Variants of a nanobody against TolA

The target is the cell envelope integrity protein TolA from Enterobacterales.

Target sequence: STTQPPKFYTLDMSSKISSYAAAIKTAVEMQMFEPEAYAGKMCTVRISIQRDGTLNSAIAEGGDPKLCKAAITAVTHAKIPPAPDENTWQIFKNAPLDFR

Starting nanobody, numbered sequentially along the chain: EVQLVESGGGLVQPGGSLRLSCAASGFLFIIYYMSWVRQAPGKGLEWVATIGFILGSTDYVDSVKGRFTISRDNAKKSLYLQMNSLRAEDTAVYYCAASKHYSRDAEADDYYRGQGTLVTVSS

Structure prediction before any mutation:
Amino acid sequence: STTQPPKFYTLDMSSKISSYAAAIKTAVEMQMFEPEAYAGKMCTVRISIQRDGTLNSAIAEGGDPKLCKAAITAVTHAKIPPAPDENTWQIFKNAPLDFR
Amino acid sequence: EVQLVESGGGLVQPGGSLRLSCAASGFLFIIYYMSWVRQAPGKGLEWVATIGFILGSTDYVDSVKGRFTISRDNAKKSLYLQMNSLRAEDTAVYYCAASKHYSRDAEADDYYRGQGTLVTVSS
């Protein structure tokens, strides 16, 4: 909508954004096994999700090949919850996940 | 309108501790990578640490690993650097930085940077 500029966010919206980020983190980290095996490594996986949390894609944008494979597997198995509203989903619909 | 304001710097003896803070405003803090970079007297900028936004993953330059801890409070739009076991070589102006992309490059052009806070480690 033209009445909700994307660059202006209320405090309530910040709380929902923060809570949803934490929910994504929890869902993904529950699917990561042996994270200490990748100490010192990194991988960035870009995810695309639907409003209901359904994963459209998970693509490695760079990093250690073994960690990236484990990270994509974890994202694929994650139970990402539905976004709480349209504005929050718009922020996270194409989001980077940085595994380290 | 973007502002990053660092605080918490000061004079401390070697082995001491300091906690730096950075208050952010004018942008959506939670979706930015947040970093500390520093500039020692007569030297260039050095990347120190970065913290991600969704997973909250942290990364540090080798010289501070185990001594410095980066953290963020998204509700308060604040970034922190806990510095323990300080050494003379940690003397620098410390800058808070925000970027949409992760980089260990302290001079990346796609980010906001504050005015800095001075940390002096001297006996």
């Amino acid at each position: 909508s033209t009445t909700q500029p994307p660059k202006f966010y209320t405090l309530d919206m910040s709380s929902k954004i923060s809570s949803y980020a934490a929910a994504i983190k929890t869902a993904v980290e529950m699917q990561m096994f042996e994270p200490e095996a990748y100490a010192g490594k990194m991988c960035t996986v870009r995810i695309s999700i639907q409003r209901d949390g359904t994963l459209n894609s998970a693509i490695a944008e760079g990093g250690d090949p073994k960690l990236c494979k484990a990270a994509i597997t974890a994202v694929t198995h994650a139970k990402i919850p539905p976004a709480p509203d349209e504005n929050t989903w718009q922020i996270f619909k194409n989001a980077p996940l940085d595994f380290r | 309108e973007v502002q990053l304001v660092e605080s918490g710097g000061g004079l401390v003896q070697p082995g001491g501790s300091l906690r730096l803070s950075c208050a952010a405003s004018g942008f959506l803090f939670i979706i930015y990578y947040m970093s500390w970079v520093r500039q020692a007297p007569g030297k260039g900028l050095e990347w120190v640490a970065t913290i991600g936004f969704i997973l909250g993953s942290t990364d540090y330059v080798d010289s501070v690993k185990g001594r410095f801890t980066i953290s963020r409070d998204n509700a308060k739009k604040s970034l922190y650097l806990q510095m323990n076991s300080l050494r003379a070589e940690d003397t620098a102006v410390y800058y808070c930085a925000a970027s949409k992309h992760y980089s260990r490059d302290a001079e990346a052009d796609d980010y906001y940077r504050g005015q800095g806070t001075l940390v002096t480690v001297s006996s």

All structures and binding outcomes here are computed predictions, and none comes from an experiment.

What happens when the starting nanobody, the first reference, takes the swaps L28A, L55E and S57E? This step is predicted to be severely damaging. In the reference, CDR1's L28 touches TolA's Y9 and I17. In CDR2, L55 lies against TolA's helix residue K25 and strand residues L97, D98 and F99, while S57 hydrogen-bonds to the backbone of D98. Glutamates may be repelled by that aspartate, but the variant cannot be placed reliably.

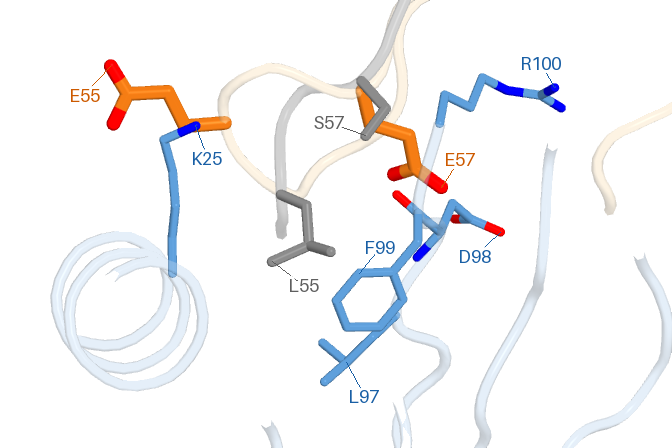
L55E and S57E laid onto the reference pose, with old side chains gray, new ones orange, and TolA's K25, L97, D98, F99 and R100 blue. The close-ups each come from a single predicted structure, whose polar contacts are dashed; the text follows the consensus of the predictions, so the two can differ.

How does L28D fare alone? It is predicted to be highly damaging, and its pose is uncertain. Leucine offers a nonpolar surface to TolA's Y9 and I17, which probably makes this a poor setting for a short, charged side chain.

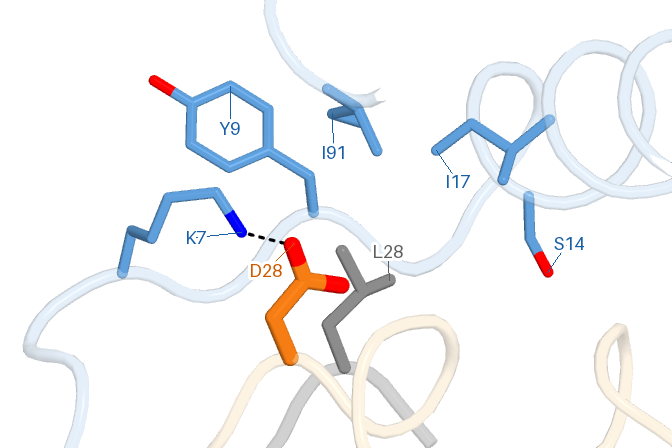
L28D beside TolA's Y9, S14, I17 and I91.

What follows from L55F, S57F and D59A, all in CDR2? The prediction is a very damaging step, with no dependable pose. Alanine cannot keep the salt bridge from the binder's D59 to TolA's R100, and the new rings may crowd the target's strand. These effects cannot be separated here.

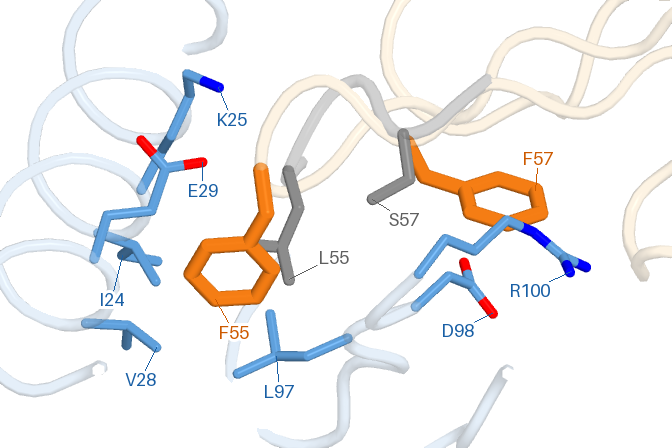
L55F and S57F laid onto the reference pose near TolA's K25, L97, D98 and R100.

What does L55Y do by itself? This swap is predicted to be severely damaging. Leucine fits between TolA's helix and strand, with a backbone hydrogen bond to the target's K25. The variant's placement is unresolved, but a bulkier ring with a polar tip plausibly fits that space badly.

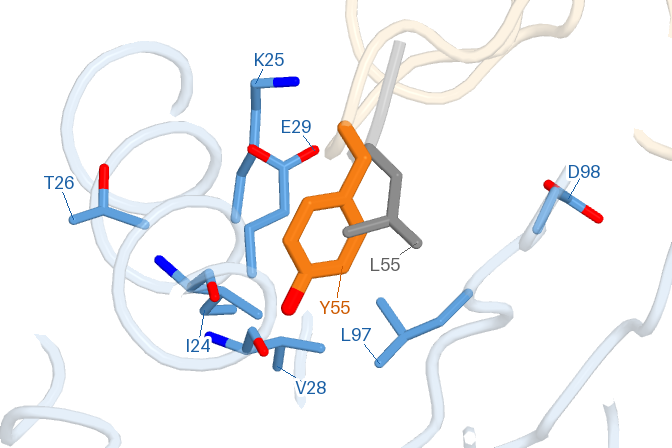
L55Y laid onto the reference pose among TolA's I24, K25, V28 and L97.

How do L28Y, I54L and Y102F work together? They are predicted to be strongly damaging. The binder's I54 normally nestles against TolA's I24, F92 and L97, while Y102 in CDR3 hydrogen-bonds to TolA's R100. With all three CDRs altered and no trustworthy pose, the cause stays open.

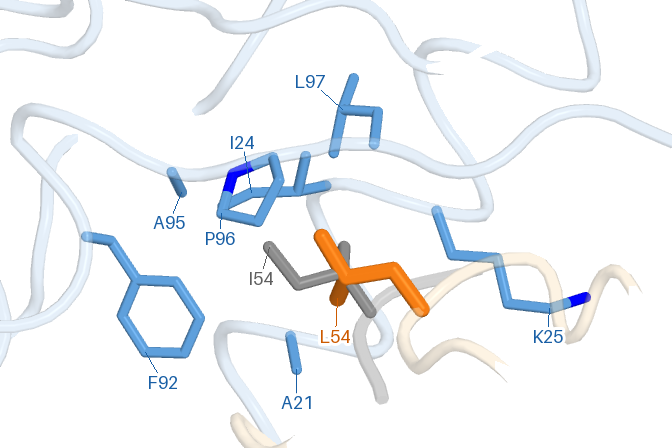
I54L among TolA's A21, I24, F92 and L97.

What is the effect of Y33L in CDR1? It is predicted to be damaging, though less so than the preceding steps. Tyrosine rests on TolA's D98 and hydrogen-bonds to it, whereas leucine only grazes it. New contacts from the binder's I31 and F53 to TolA's I91 and F92, respectively, apparently do not compensate.

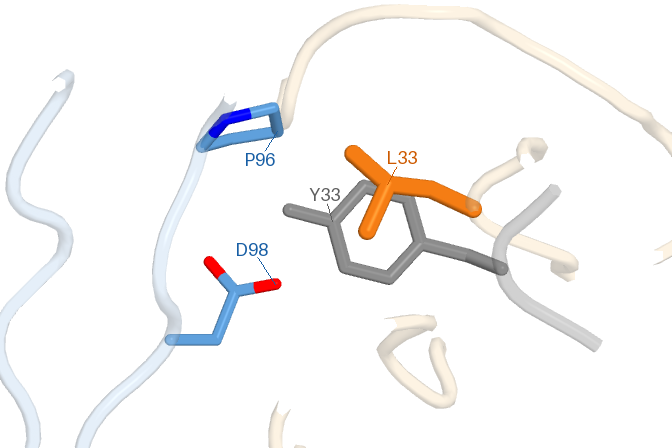
Y33L beside TolA's P96 and D98.

What about L28D, L55F and A106P? The combination is predicted to be very damaging, and no clear pose emerges. The aspartate near TolA's Y9 and I17 already does great harm alone, so little can be inferred about its companions.

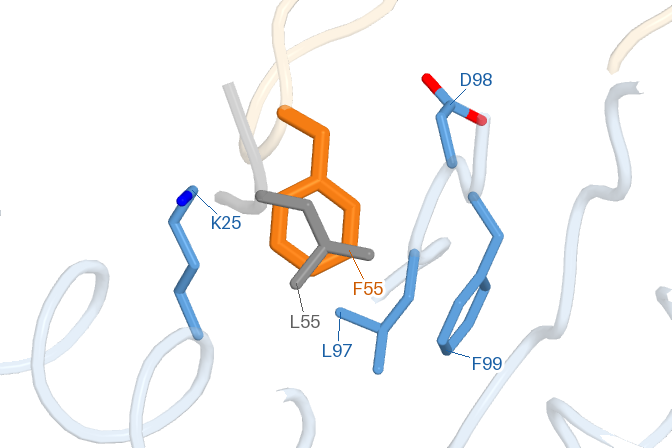
L55F near TolA's K25, L97, D98 and F99.

How do L55F and A106P fare without L28D? This pair is also predicted to be severely damaging, with an uncertain pose. A106 in CDR3 has no stable contact with TolA, which casts suspicion on the ring at 55, although proline could also distort CDR3.

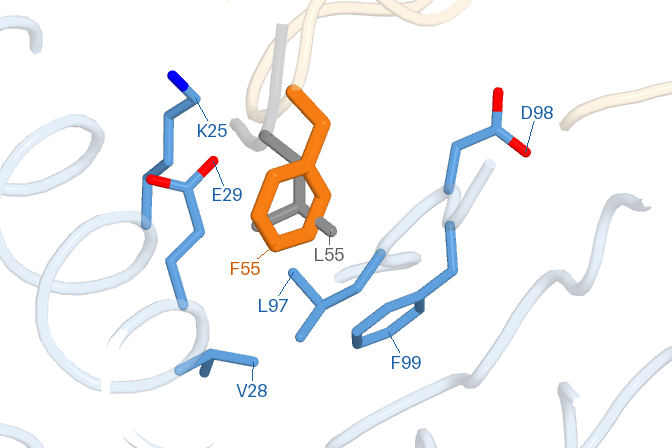
L55F with TolA's K25, V28, E29 and L97.

What comes of I54L with T58I in CDR2? The step is predicted to be highly damaging and leaves the pose in doubt. The binder's T58 only brushes TolA's R100, whereas I54 fills a hydrophobic patch. Isoleucine's branching may matter there, but I54L is not tested alone.

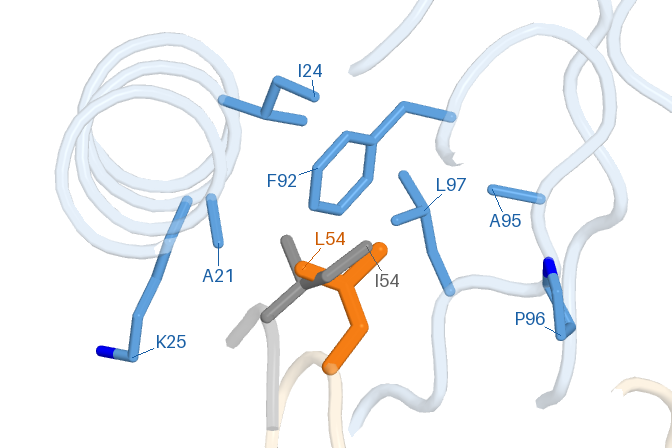
I54L near TolA's I24, K25, F92 and L97.

Where do L55F, S57G and A106P lead? They are predicted to be strongly damaging, with no reliable placement. Glycine removes the serine side chain that meets TolA's D98 and R100, and any room it frees fails to rescue the other two swaps.

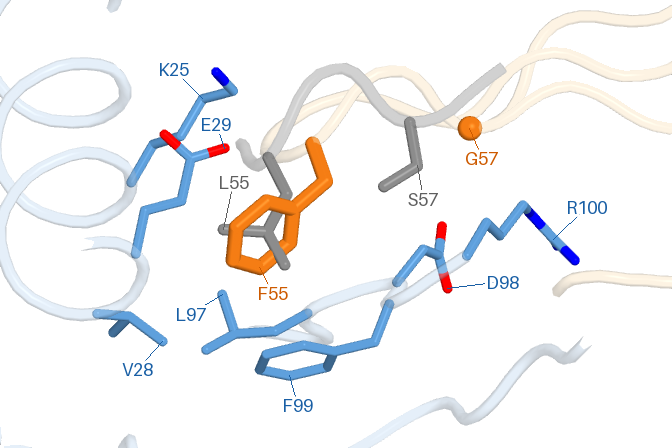
L55F and S57G near TolA's K25, L97, D98 and R100.

What do I30L and D59E do? Together they are predicted to be damaging. The binder's I30 sits on TolA's helix at I17 and S18, and D59 pairs with the target's R100. Both swaps preserve chemical character, so shape or reach may be responsible, though the pose is too uncertain to tell.

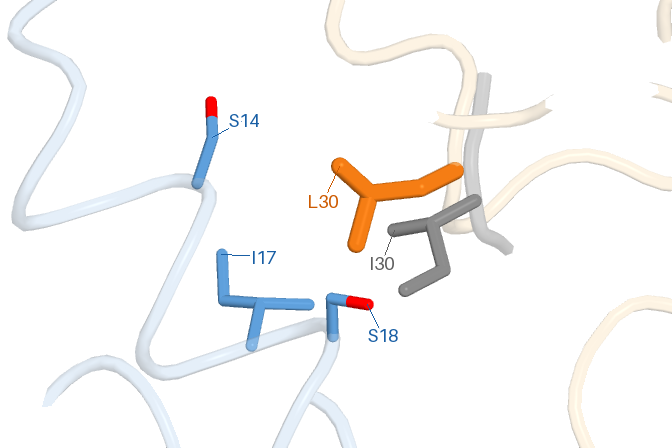
I30L beside TolA's S14, I17 and S18.

How does Y33R combine with L55F? A severely damaging result is predicted. Arginine could in principle pair with TolA's D98, but no credible pose supports that. The step gives up both the tyrosine on that aspartate and the leucine between helix and strand.

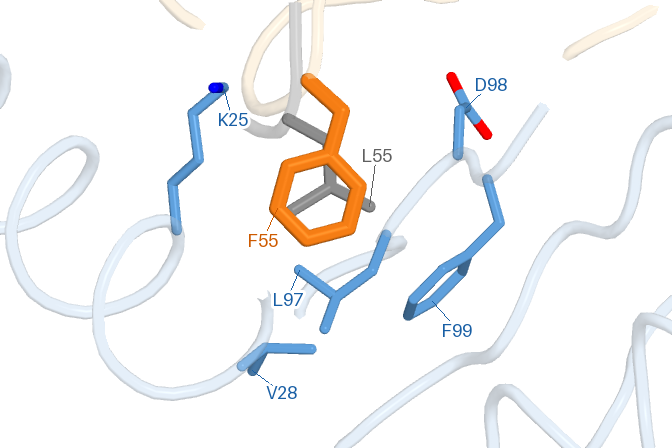
L55F among TolA's K25, V28, L97 and F99.

And Y33F with L55Y? This step is predicted to be very damaging, and the variant has no settled pose. Phenylalanine lacks the hydroxyl for hydrogen bonding to TolA's D98, but L55Y alone could account for the loss. The starting design remains the reference.

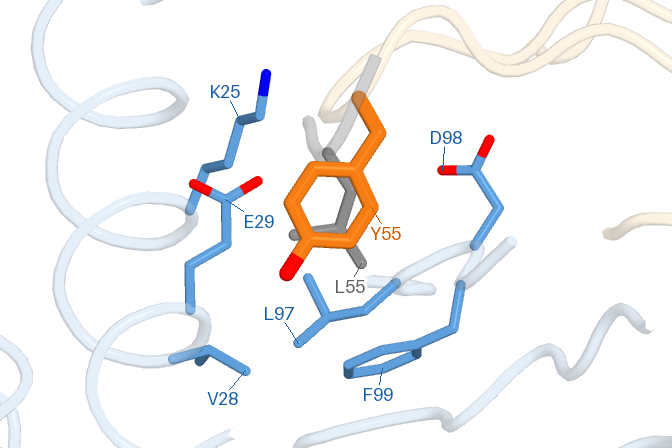
L55Y near TolA's K25, V28, L97 and F99.

What happens with D59F and Y102F? The pair is predicted to be advantageous. The binder trades its salt bridge and hydrogen bond with TolA's R100 for packing: F59 meets the target's M42 and D98, and F102 also reaches M42. Methionine suits aromatic rings, which may explain the gain, though neither swap can take sole credit. Both enter the reference.

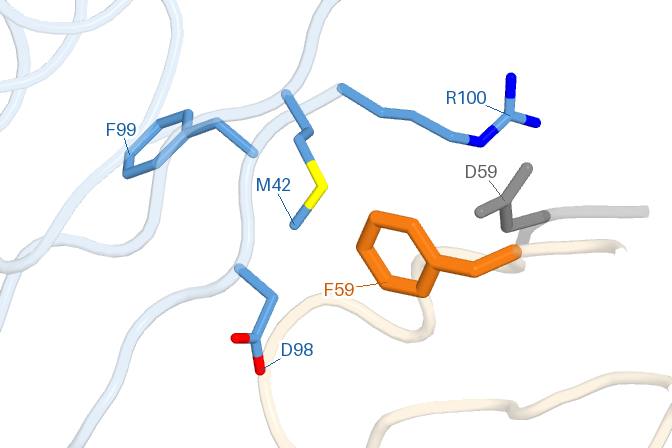
D59F beside TolA's M42, D98, F99 and R100.

How does F53L in CDR2 affect this reference? It is predicted to be advantageous and is carried forward. Phenylalanine leans on TolA's F92, whereas leucine settles on the strand at P96, and the binder's L28 gains contact with TolA's I91. The smaller hydrophobic side chain may let the loops seat more comfortably.

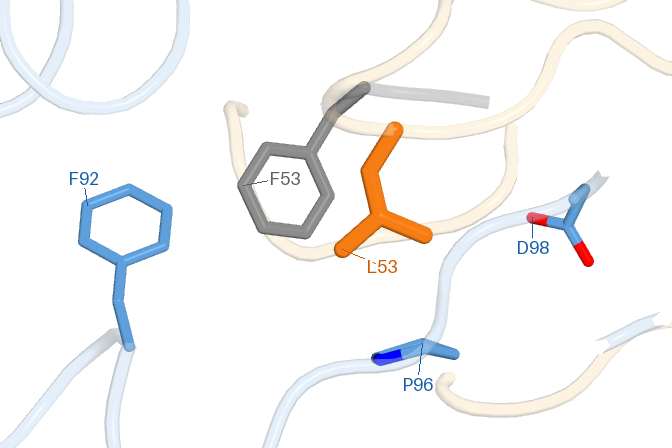
F53L near TolA's F92, P96 and D98.

What results from I31R, F59D and F102W? This step is predicted to be advantageous, and it becomes the reference. In CDR1, R31 rests against TolA's I91, which isoleucine hardly reaches. Binder positions 59 and 102 leave TolA's M42, with D59 touching R100 and W102 covering D98 and R100.

Elsewhere, the binder's I30 trades TolA's S18 for F92, I54 adds TolA's A21, and framework residue N74 reaches S18. The binder's Y33 and S57 stop packing against TolA's P96 and D98, respectively. Tryptophan's broad ring may help, but the gain belongs to the swaps as a set.

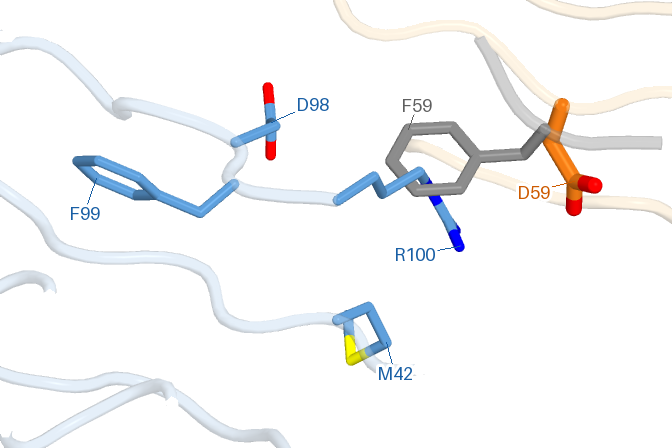
F59D beside TolA's M42, D98, F99 and R100.

How do L55K, S57W and W102S compare? They are predicted to be severely damaging, with no dependable pose. Lysine would bring positive charge near TolA's K25, tryptophan may crowd the strand at D98, and serine removes the ring covering D98 and R100. Any of these could contribute.

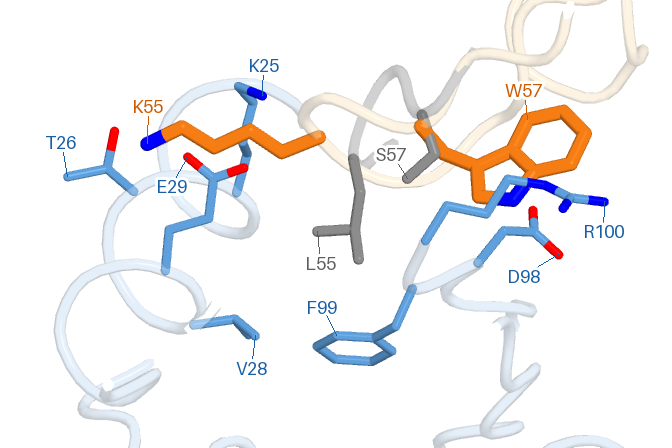
S57W and L55K laid onto the reference pose near TolA's K25, E29, D98 and R100.

What is the outcome of L55F, H101R and W102Y? The set is predicted to be highly damaging and cannot be positioned with confidence. The binder's H101 has no lasting target contact, while L55 and W102 both engage TolA. The loss matches the other steps containing L55F without isolating that swap.

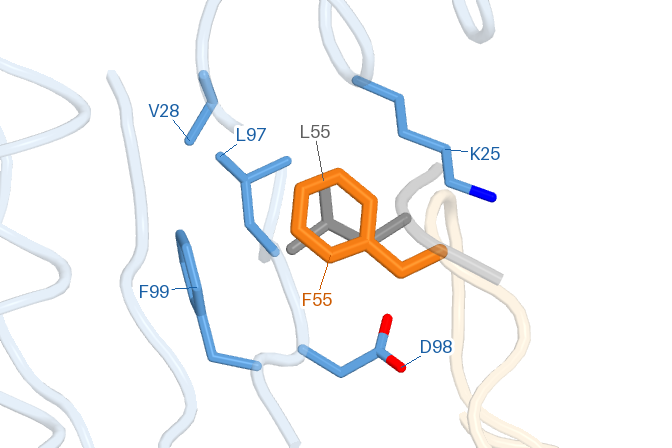
L55F among TolA's K25, V28, L97 and D98.

What does Y33G do? It is predicted to be strongly damaging, so the reference stands. Tyrosine's packing and hydrogen bond with TolA's D98 disappear, and glycine makes no consistent contact. Together with Y33L, this suggests that the position needs enough reach to engage that aspartate.

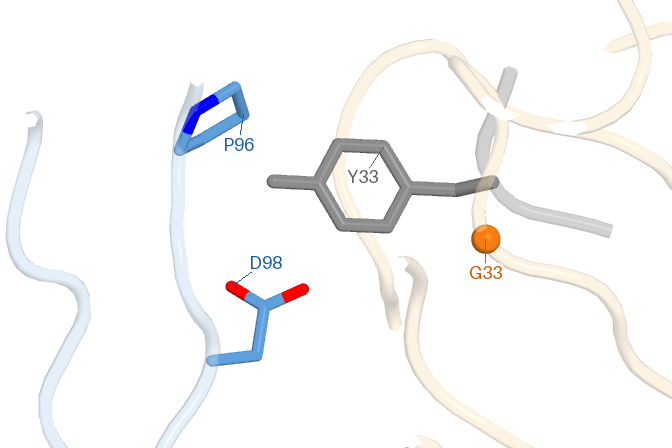
Y33G beside TolA's P96 and D98.

The best design overall carries I31R, F53L and Y102W, with position 59 back at aspartate, and is predicted to bind far better than the start.

Its sequence: EVQLVESGGGLVQPGGSLRLSCAASGFLFIRYYMSWVRQAPGKGLEWVATIGLILGSTDYVDSVKGRFTISRDNAKKSLYLQMNSLRAEDTAVYYCAASKHWSRDAEADDYYRGQGTLVTVSS

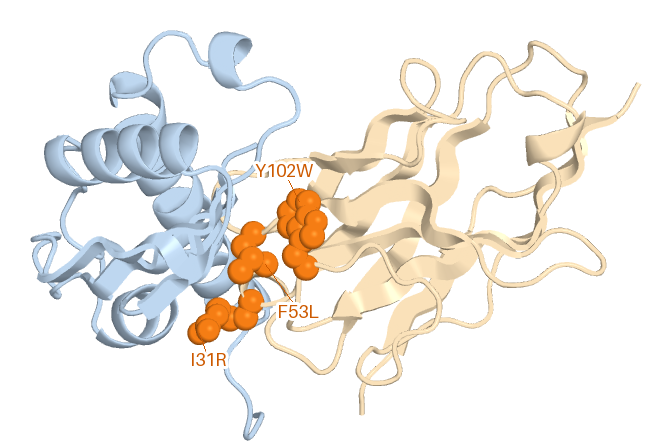
The final complex, with TolA pale blue, the nanobody pale orange, and side chains that differ from the start as orange spheres.

The predictions favor a binder that lays aliphatic side chains across TolA's helices and strand. Binder I54 meets the target's A21, I24, F92 and L97, while L55 meets K25, L97 and F99. Leucine is preferred over phenylalanine at 53, against TolA's P96. From CDR1, L28 and R31 cover the target's I91, and I30 spans I17, A21 and F92.

Around TolA's D98 and R100, the predictions favor a hydrogen-bonding tyrosine at binder position 33, serine at 57 for the strand's backbone, and tryptophan at 102 alongside D59, with no apparent need for a salt bridge. Single swaps argue against aspartate at 28, tyrosine at 55, and leucine or glycine at 33. Combined swaps argue less directly against leucine at 54, replacing serine at 57, and phenylalanine or a charged side chain at 55.